# Side-chain swaps in a minibinder against a viral HNH nuclease domain-containing protein

The binder covered a surface made largely of loops on its target, a viral HNH nuclease domain-containing protein. Prolines and exposed backbone lay there among charged side chains, facing the two helices of the 68-residue minibinder. All structures and binding outcomes here were computed, and none was measured.

Target sequence: MIIPVAEVWRAIPGYPGYEASSLGNIRSFRSANGRGGLKTTPTPVKPTLIKGKPYYQVTLGKGDGTYYQARLHVLILETFIGPKPSVFHEGCHNDGNPDNNQESNLRWGTKADNEEDRRSHGKQIRGSKSPNTNLTEADVLDIRQGLAEGKTGVELSKKYQLGRSAISRIKNREAWGHI

Starting binder: MPPPPSEEELREALREYVRGYARMGAWMEAYERTRPRSPEEFERTMRDWRAWRAQLDAITARVEELRQ

Modelled complex:
Amino acid sequence: MIIPVAEVWRAIPGYPGYEASSLGNIRSFRSANGRGGLKTTPTPVKPTLIKGKPYYQVTLGKGDGTYYQARLHVLILETFIGPKPSVFHEGCHNDGNPDNNQESNLRWGTKADNEEDRRSHGKQIRGSKSPNTNLTEADVLDIRQGLAEGKTGVELSKKYQLGRSAISRIKNREAWGHI
Amino acid sequence: MPPPPSEEELREALREYVRGYARMGAWMEAYERTRPRSPEEFERTMRDWRAWRAQLDAITARVEELRQ
């Protein structure tokens, strides 16, 4: 069961006329030439996959005819969470899936955290790859309730086909911290 | 012929929107260059970011109101 999340739009700091959504969408109130006043009807901005990298980018204008490429997950983080804590932090996908850029799936983490997320979510402890890109808020709440009731991480790992480190991250709010 | 008062209010609100978000972006860019040295310094940064966010959310809400 998937619980719908209301999409929330906010202006992207440093790119007036562009907005990011809590679901990882970008829209533009700017004209195609990147100049002039803002439109009243926005158009979607399509992200593109960065060649050889596990994340998406968008091209945004600052309104003076100049354009910049920005990483989609970083824009979401900066819009909804705030600036990164240090030079050693980068945007991390909590489920390890770079296609899932909703705000609830993102955090500022270190390079090691990001690599651990990919390894944990891309491996099955018991033999098969996990399709855990389908976790819902209800699943996460059930995991946390089960841990509070004394169920083991191993037991929950089997039920949801997650690695034990993924269970620990959900428990500690390192993953799904917004709920 | 001058524009209607509501259209002029929208133009002014859009200028404030553009200026405010450009300034917030410059602040974030400058912060990333200096980067905090301690968790306490970062908590002060987050307080400032939330204050900027709140001010600019109000400007954005005004723009959305005037567009209707």

Each design was made from the incumbent, the best binder so far, and compared with it.

1. Swapping Y to T at position 21 and R to M at position 67 raised computed binding greatly. In the first helix, T21 kept the tyrosine's contacts, including a backbone hydrogen bond to target G14, and added target P13. In the second, M67 traded a hydrogen bond to the target's K39 backbone for packing against its F29 and P42. A smaller residue at 21 may fit the proline-rich loop better, though neither swap was tested alone. This became the incumbent.

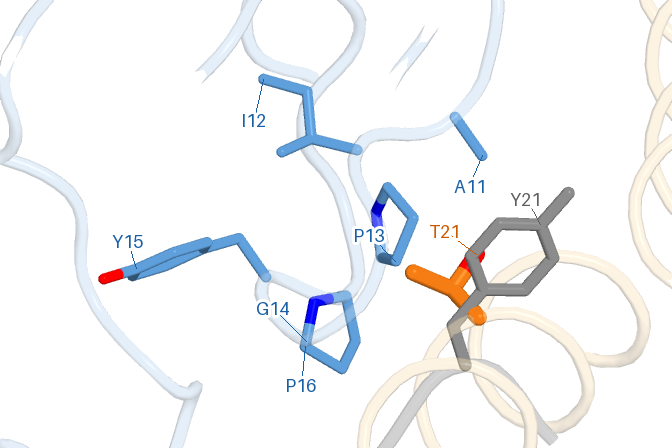
Y to T at position 21, with the old side chain gray, the new one orange and target A11 through P16 blue. Here and below, any dashes link polar atoms that lie close in one sampled model; some don't hold up in repeat predictions, and the text doesn't count them.

2. With F to P at position 42, computed binding stayed about level. The second-helix phenylalanine had rested on target P85, whereas proline found no lasting partner. Binder R35 and R37 picked up target P85 and F88, respectively, perhaps compensating. The incumbent stayed.

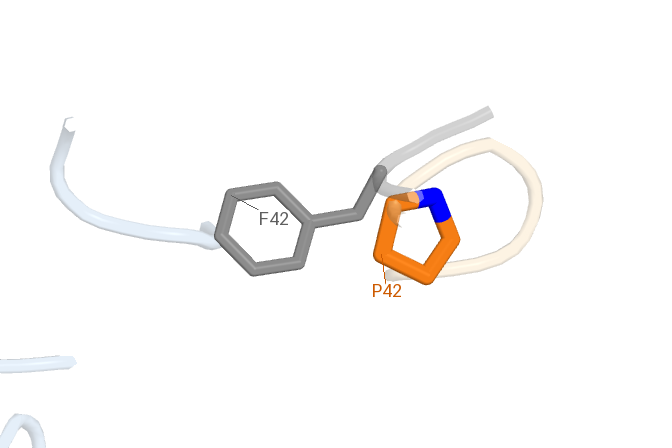
F to P at position 42, with the old binder laid onto the new pose.

3. The design with E to Y at position 32 was predicted to bind more tightly and became the incumbent. The first-helix glutamate had placed a negative charge beside target E78. Tyrosine hydrogen-bonded to that residue and to the target's K84 backbone, and lay against its P83. Relief of charge repulsion was a likely contributor.

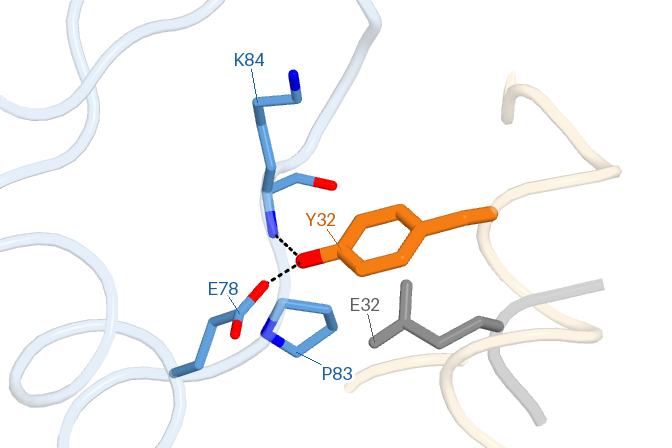
E to Y at position 32, beside target E78, P83 and K84.

4. After M to L at position 46 and M to R at position 67, computed binding went up. Binder M46 had sat against target G82, which leucine only grazed. The restored R67 kept target F29, lost target P42 and regained the hydrogen bond to the target's K39 backbone. That bond may have helped, but the swaps' effects could not be separated. Both passed into the new incumbent.

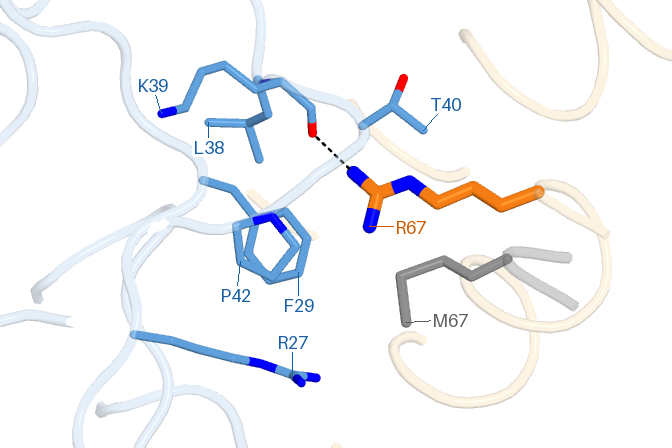
M to R at position 67, near target F29, K39 and P42.

5. Changing G to Y at position 25 sent computed binding sharply down. Glycine had left the first helix just brushing target P13 and G14. Tyrosine pressed against both, while binder T21 lost its backbone hydrogen bond to target G14, suggesting that the ring wedged helix and loop apart. The swap was dropped.

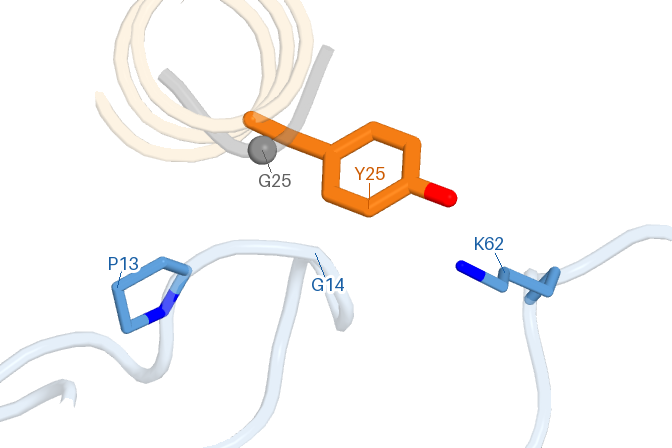
G to Y at position 25, with target P13, G14 and K62.

6. A design combining L to F at position 46 with R to N at position 53 was predicted to bind far more weakly. In the second helix, F46 reached target R173 and G177. Binder R53 had lain along target R10 and hydrogen-bonded to the target's A11 backbone, and asparagine, probably too short, kept neither interaction. The incumbent stood.

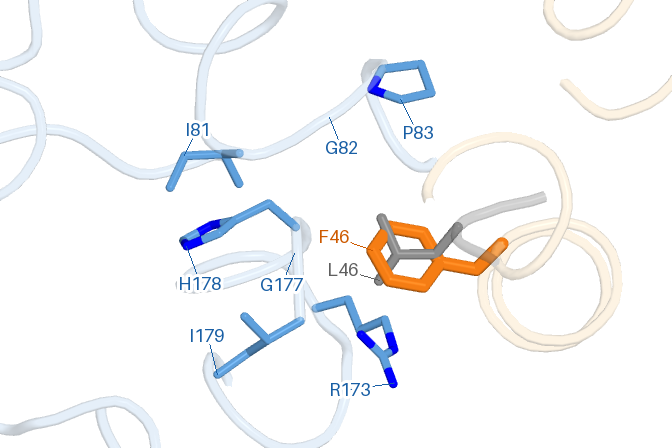
L to F at position 46, with target G82, R173 and G177.

7. Swapping Y to Q at position 32 and W to F at position 49 lowered computed binding. Glutamine lost the tyrosine's hydrogen bonds and scarcely met target E78. The second-helix tryptophan had spanned target T79 through P83, and the smaller ring no longer covered T79. Either loss could have mattered, and neither swap was kept.

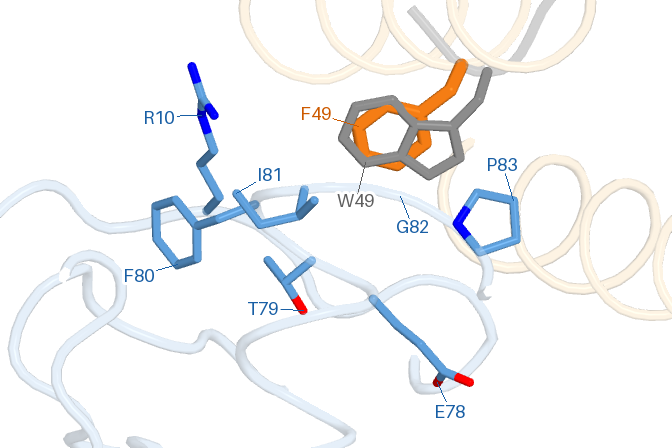
W to F at position 49, facing target E78 through P83.

8. With W to H at position 49 and R to V at position 53, the binder was predicted to bind more weakly. Histidine hydrogen-bonded to the backbone of target E78 and T79 but covered less surface. Valine still touched target R10, yet its side chain could not hydrogen-bond to target A11. The new polar contacts apparently fell short of replacing what was lost, and the incumbent remained.

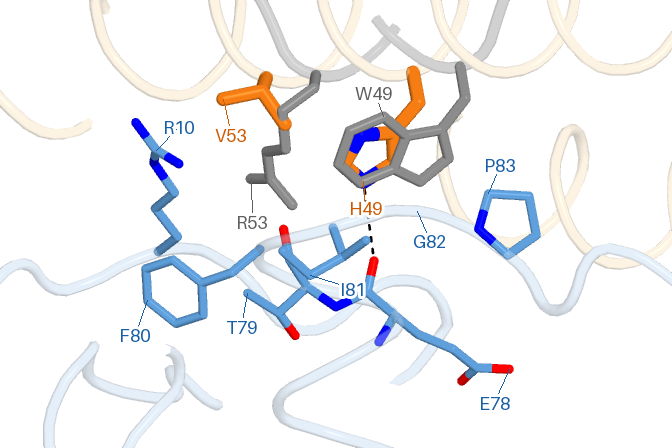
W to H at position 49 and R to V at position 53, with target R10 and E78 through P83.

9. For R to Q at position 35 together with L to H at position 56, computed binding went down. In the binder's connecting loop, glutamine met target V87 as arginine had. Leucine in the second helix had nestled against target A11, which histidine hardly touched. A polar ring may suit that methyl group poorly, although the loop swap could also have contributed. Both were discarded.

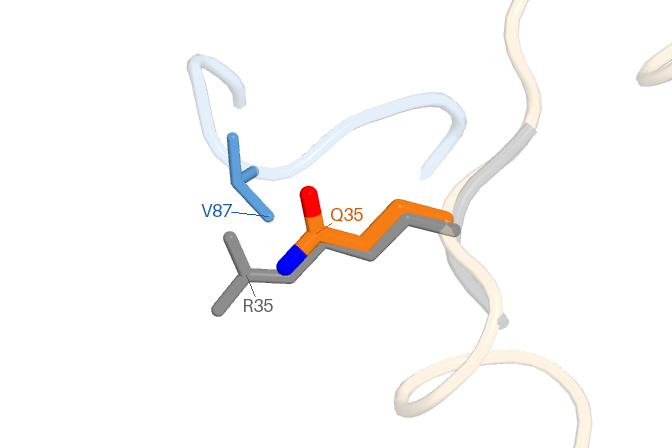
R to Q at position 35, beside target V87.

10. Pairing E to R at position 29 with R to L at position 53 brought a large fall in computed binding. Neither residue at binder position 29 had a regular target partner. Leucine lost the hydrogen bond to target A11 and only skimmed target R10, against which binder D57 also stopped packing. These changes pointed to position 53 without isolating it. The incumbent held.

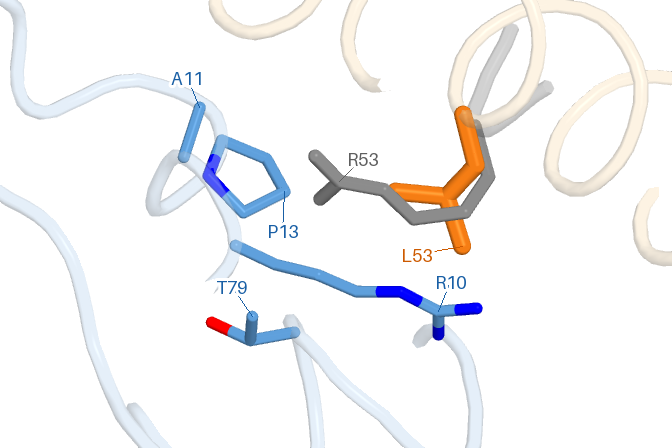
R to L at position 53, near target R10, A11 and T79.

11. With M to R at position 24 alone, the design was predicted to bind much more weakly and was set aside. The first-helix methionine had covered target P13. Arginine made only glancing contact, and binder M28 lost that proline too. The nonpolar ring probably favors a hydrophobic partner over a charged one.

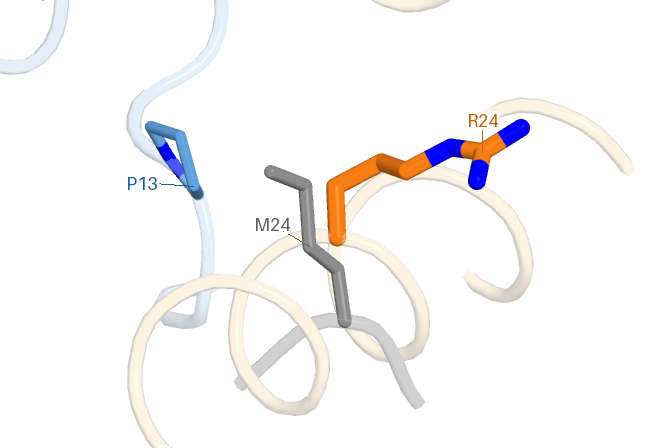
M to R at position 24, beside target P13.

12. Swapping Y to N at position 32 and E to Q at position 43 left computed binding essentially unchanged. Binder position 43 had no stable target contact either way. Asparagine gave up the tyrosine's packing and hydrogen bonds, suggesting that design 3 had gained mainly by removing the negative charge near target E78. The incumbent was retained.

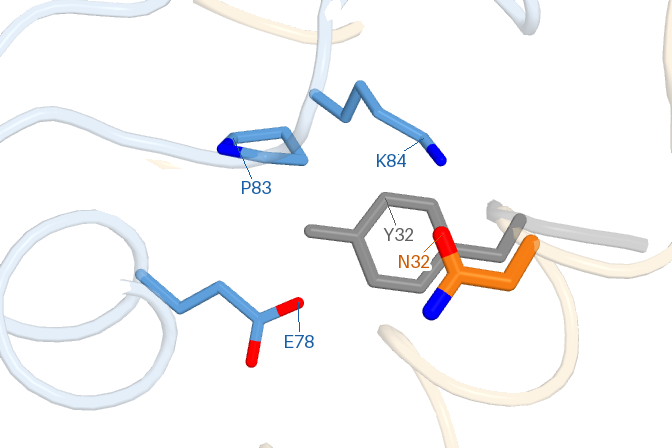
Y to N at position 32, with target E78, P83 and K84.

13. After T to M at position 21 and Y to M at position 32, computed binding went down steeply. Binder M21 touched target A11, P16 and G17 but lost target P13 and the backbone bond to target G14. Binder M32 merely brushed target K84. Size alone seemed an incomplete explanation at 21, since the original tyrosine had allowed that bond. Neither swap was carried forward.

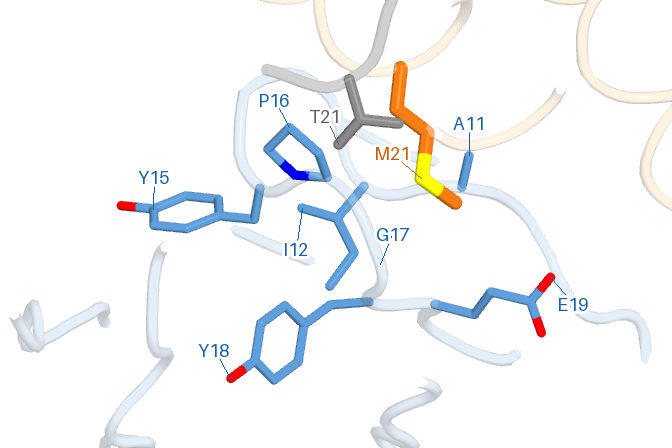
T to M at position 21, near target A11, P16 and G17.

14. The design carrying Y to T at position 31 was predicted to bind more weakly. From late in the first helix, tyrosine had lain on target P83 and hydrogen-bonded to the backbone of target K84 and P85. Threonine also has a hydroxyl but presumably lacked the reach, keeping only a faint touch on P83. Tyrosine was retained.

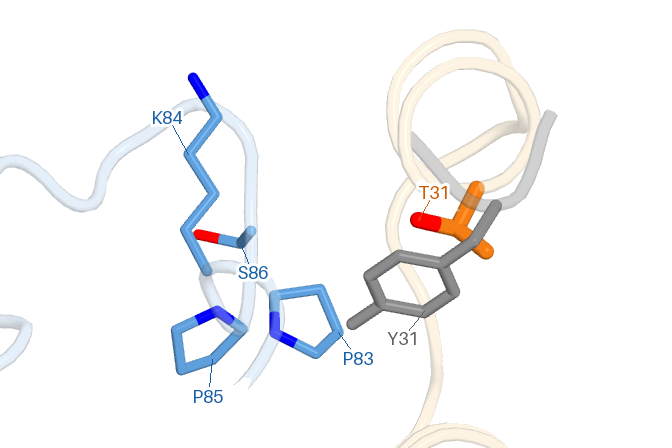
Y to T at position 31, with target P83 through S86.

15. Combining M to G at position 24 with P to A at position 36 cut computed binding severely. Binder M24 had covered target P13, and binder P36, in the loop, had grazed target P85. The variant could not be placed reliably, so no new contacts could explain the result. Lost packing and greater flexibility were both plausible causes. The incumbent stayed.

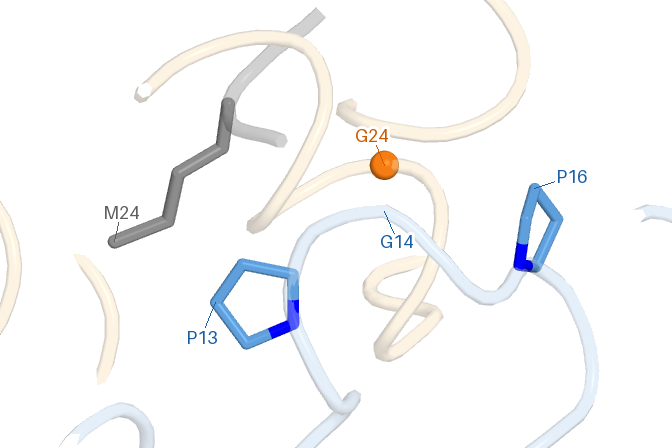
M to G at position 24, with the variant laid onto the earlier design's pose near target P13, G14 and P16.

16. With E to V at position 43 and R to I at position 50, the design was predicted to bind far more weakly and was not kept. Neither second-helix position had consistently touched the target. Afterwards V43 grazed target L141, I50 remained unengaged, and binder F42 and L46 met target I179 and L141, respectively. These contacts did not explain the drop.

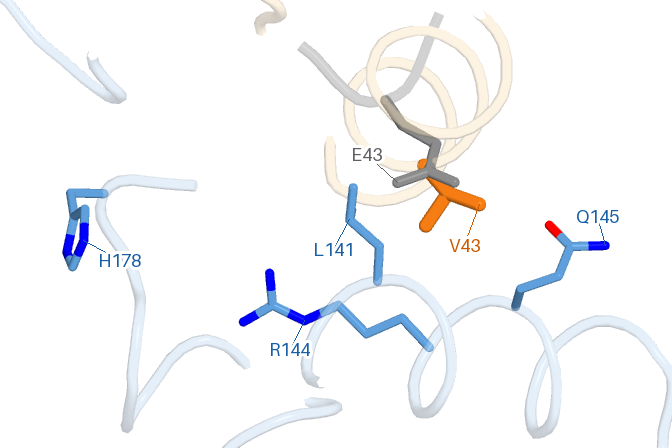
E to V at position 43, with target L141, R144, Q145 and H178.

Design 4 was the best overall and was predicted to bind far more tightly than the start, with a confidently modelled interface. It carried Y to T at position 21, E to Y at position 32 and M to L at position 46, while position 67 had returned to arginine.

Final binder: MPPPPSEEELREALREYVRGTARMGAWMEAYYRTRPRSPEEFERTLRDWRAWRAQLDAITARVEELRQ

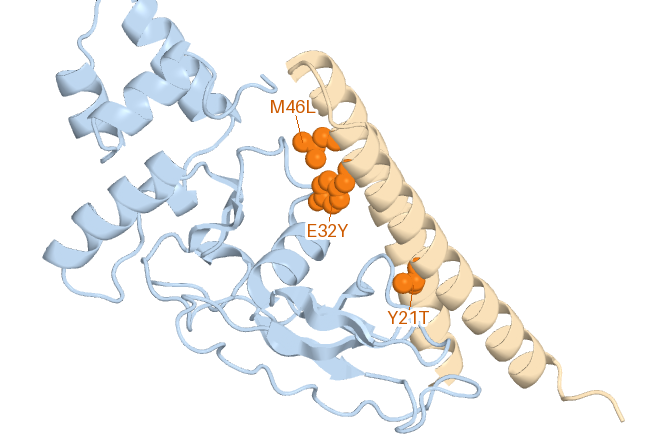
The final complex, with the target pale blue, the binder pale orange and side chains that differ from the start as orange spheres.

Against the target's P13 to P16 loop, the predictions favored a close-fitting binder helix, with threonine at 21, hydrophobic methionine at 24 and glycine at 25. Along the target's T79 to P85 stretch, they favored large aromatics, tyrosine at binder position 31 and tryptophan at 49. Binder position 32, beside target E78, did well with uncharged tyrosine or asparagine. Long arginines at binder positions 53 and 67 reached the target's backbone, and leucine at 56 covered target A11. The preferences at 21, 49, 53, 56 and 67 rested on paired swaps and were less certain. The predictions argued against a positive charge at 24, bulk at 25, a negative charge at 32 and shorter side chains at 31, 49 or 53.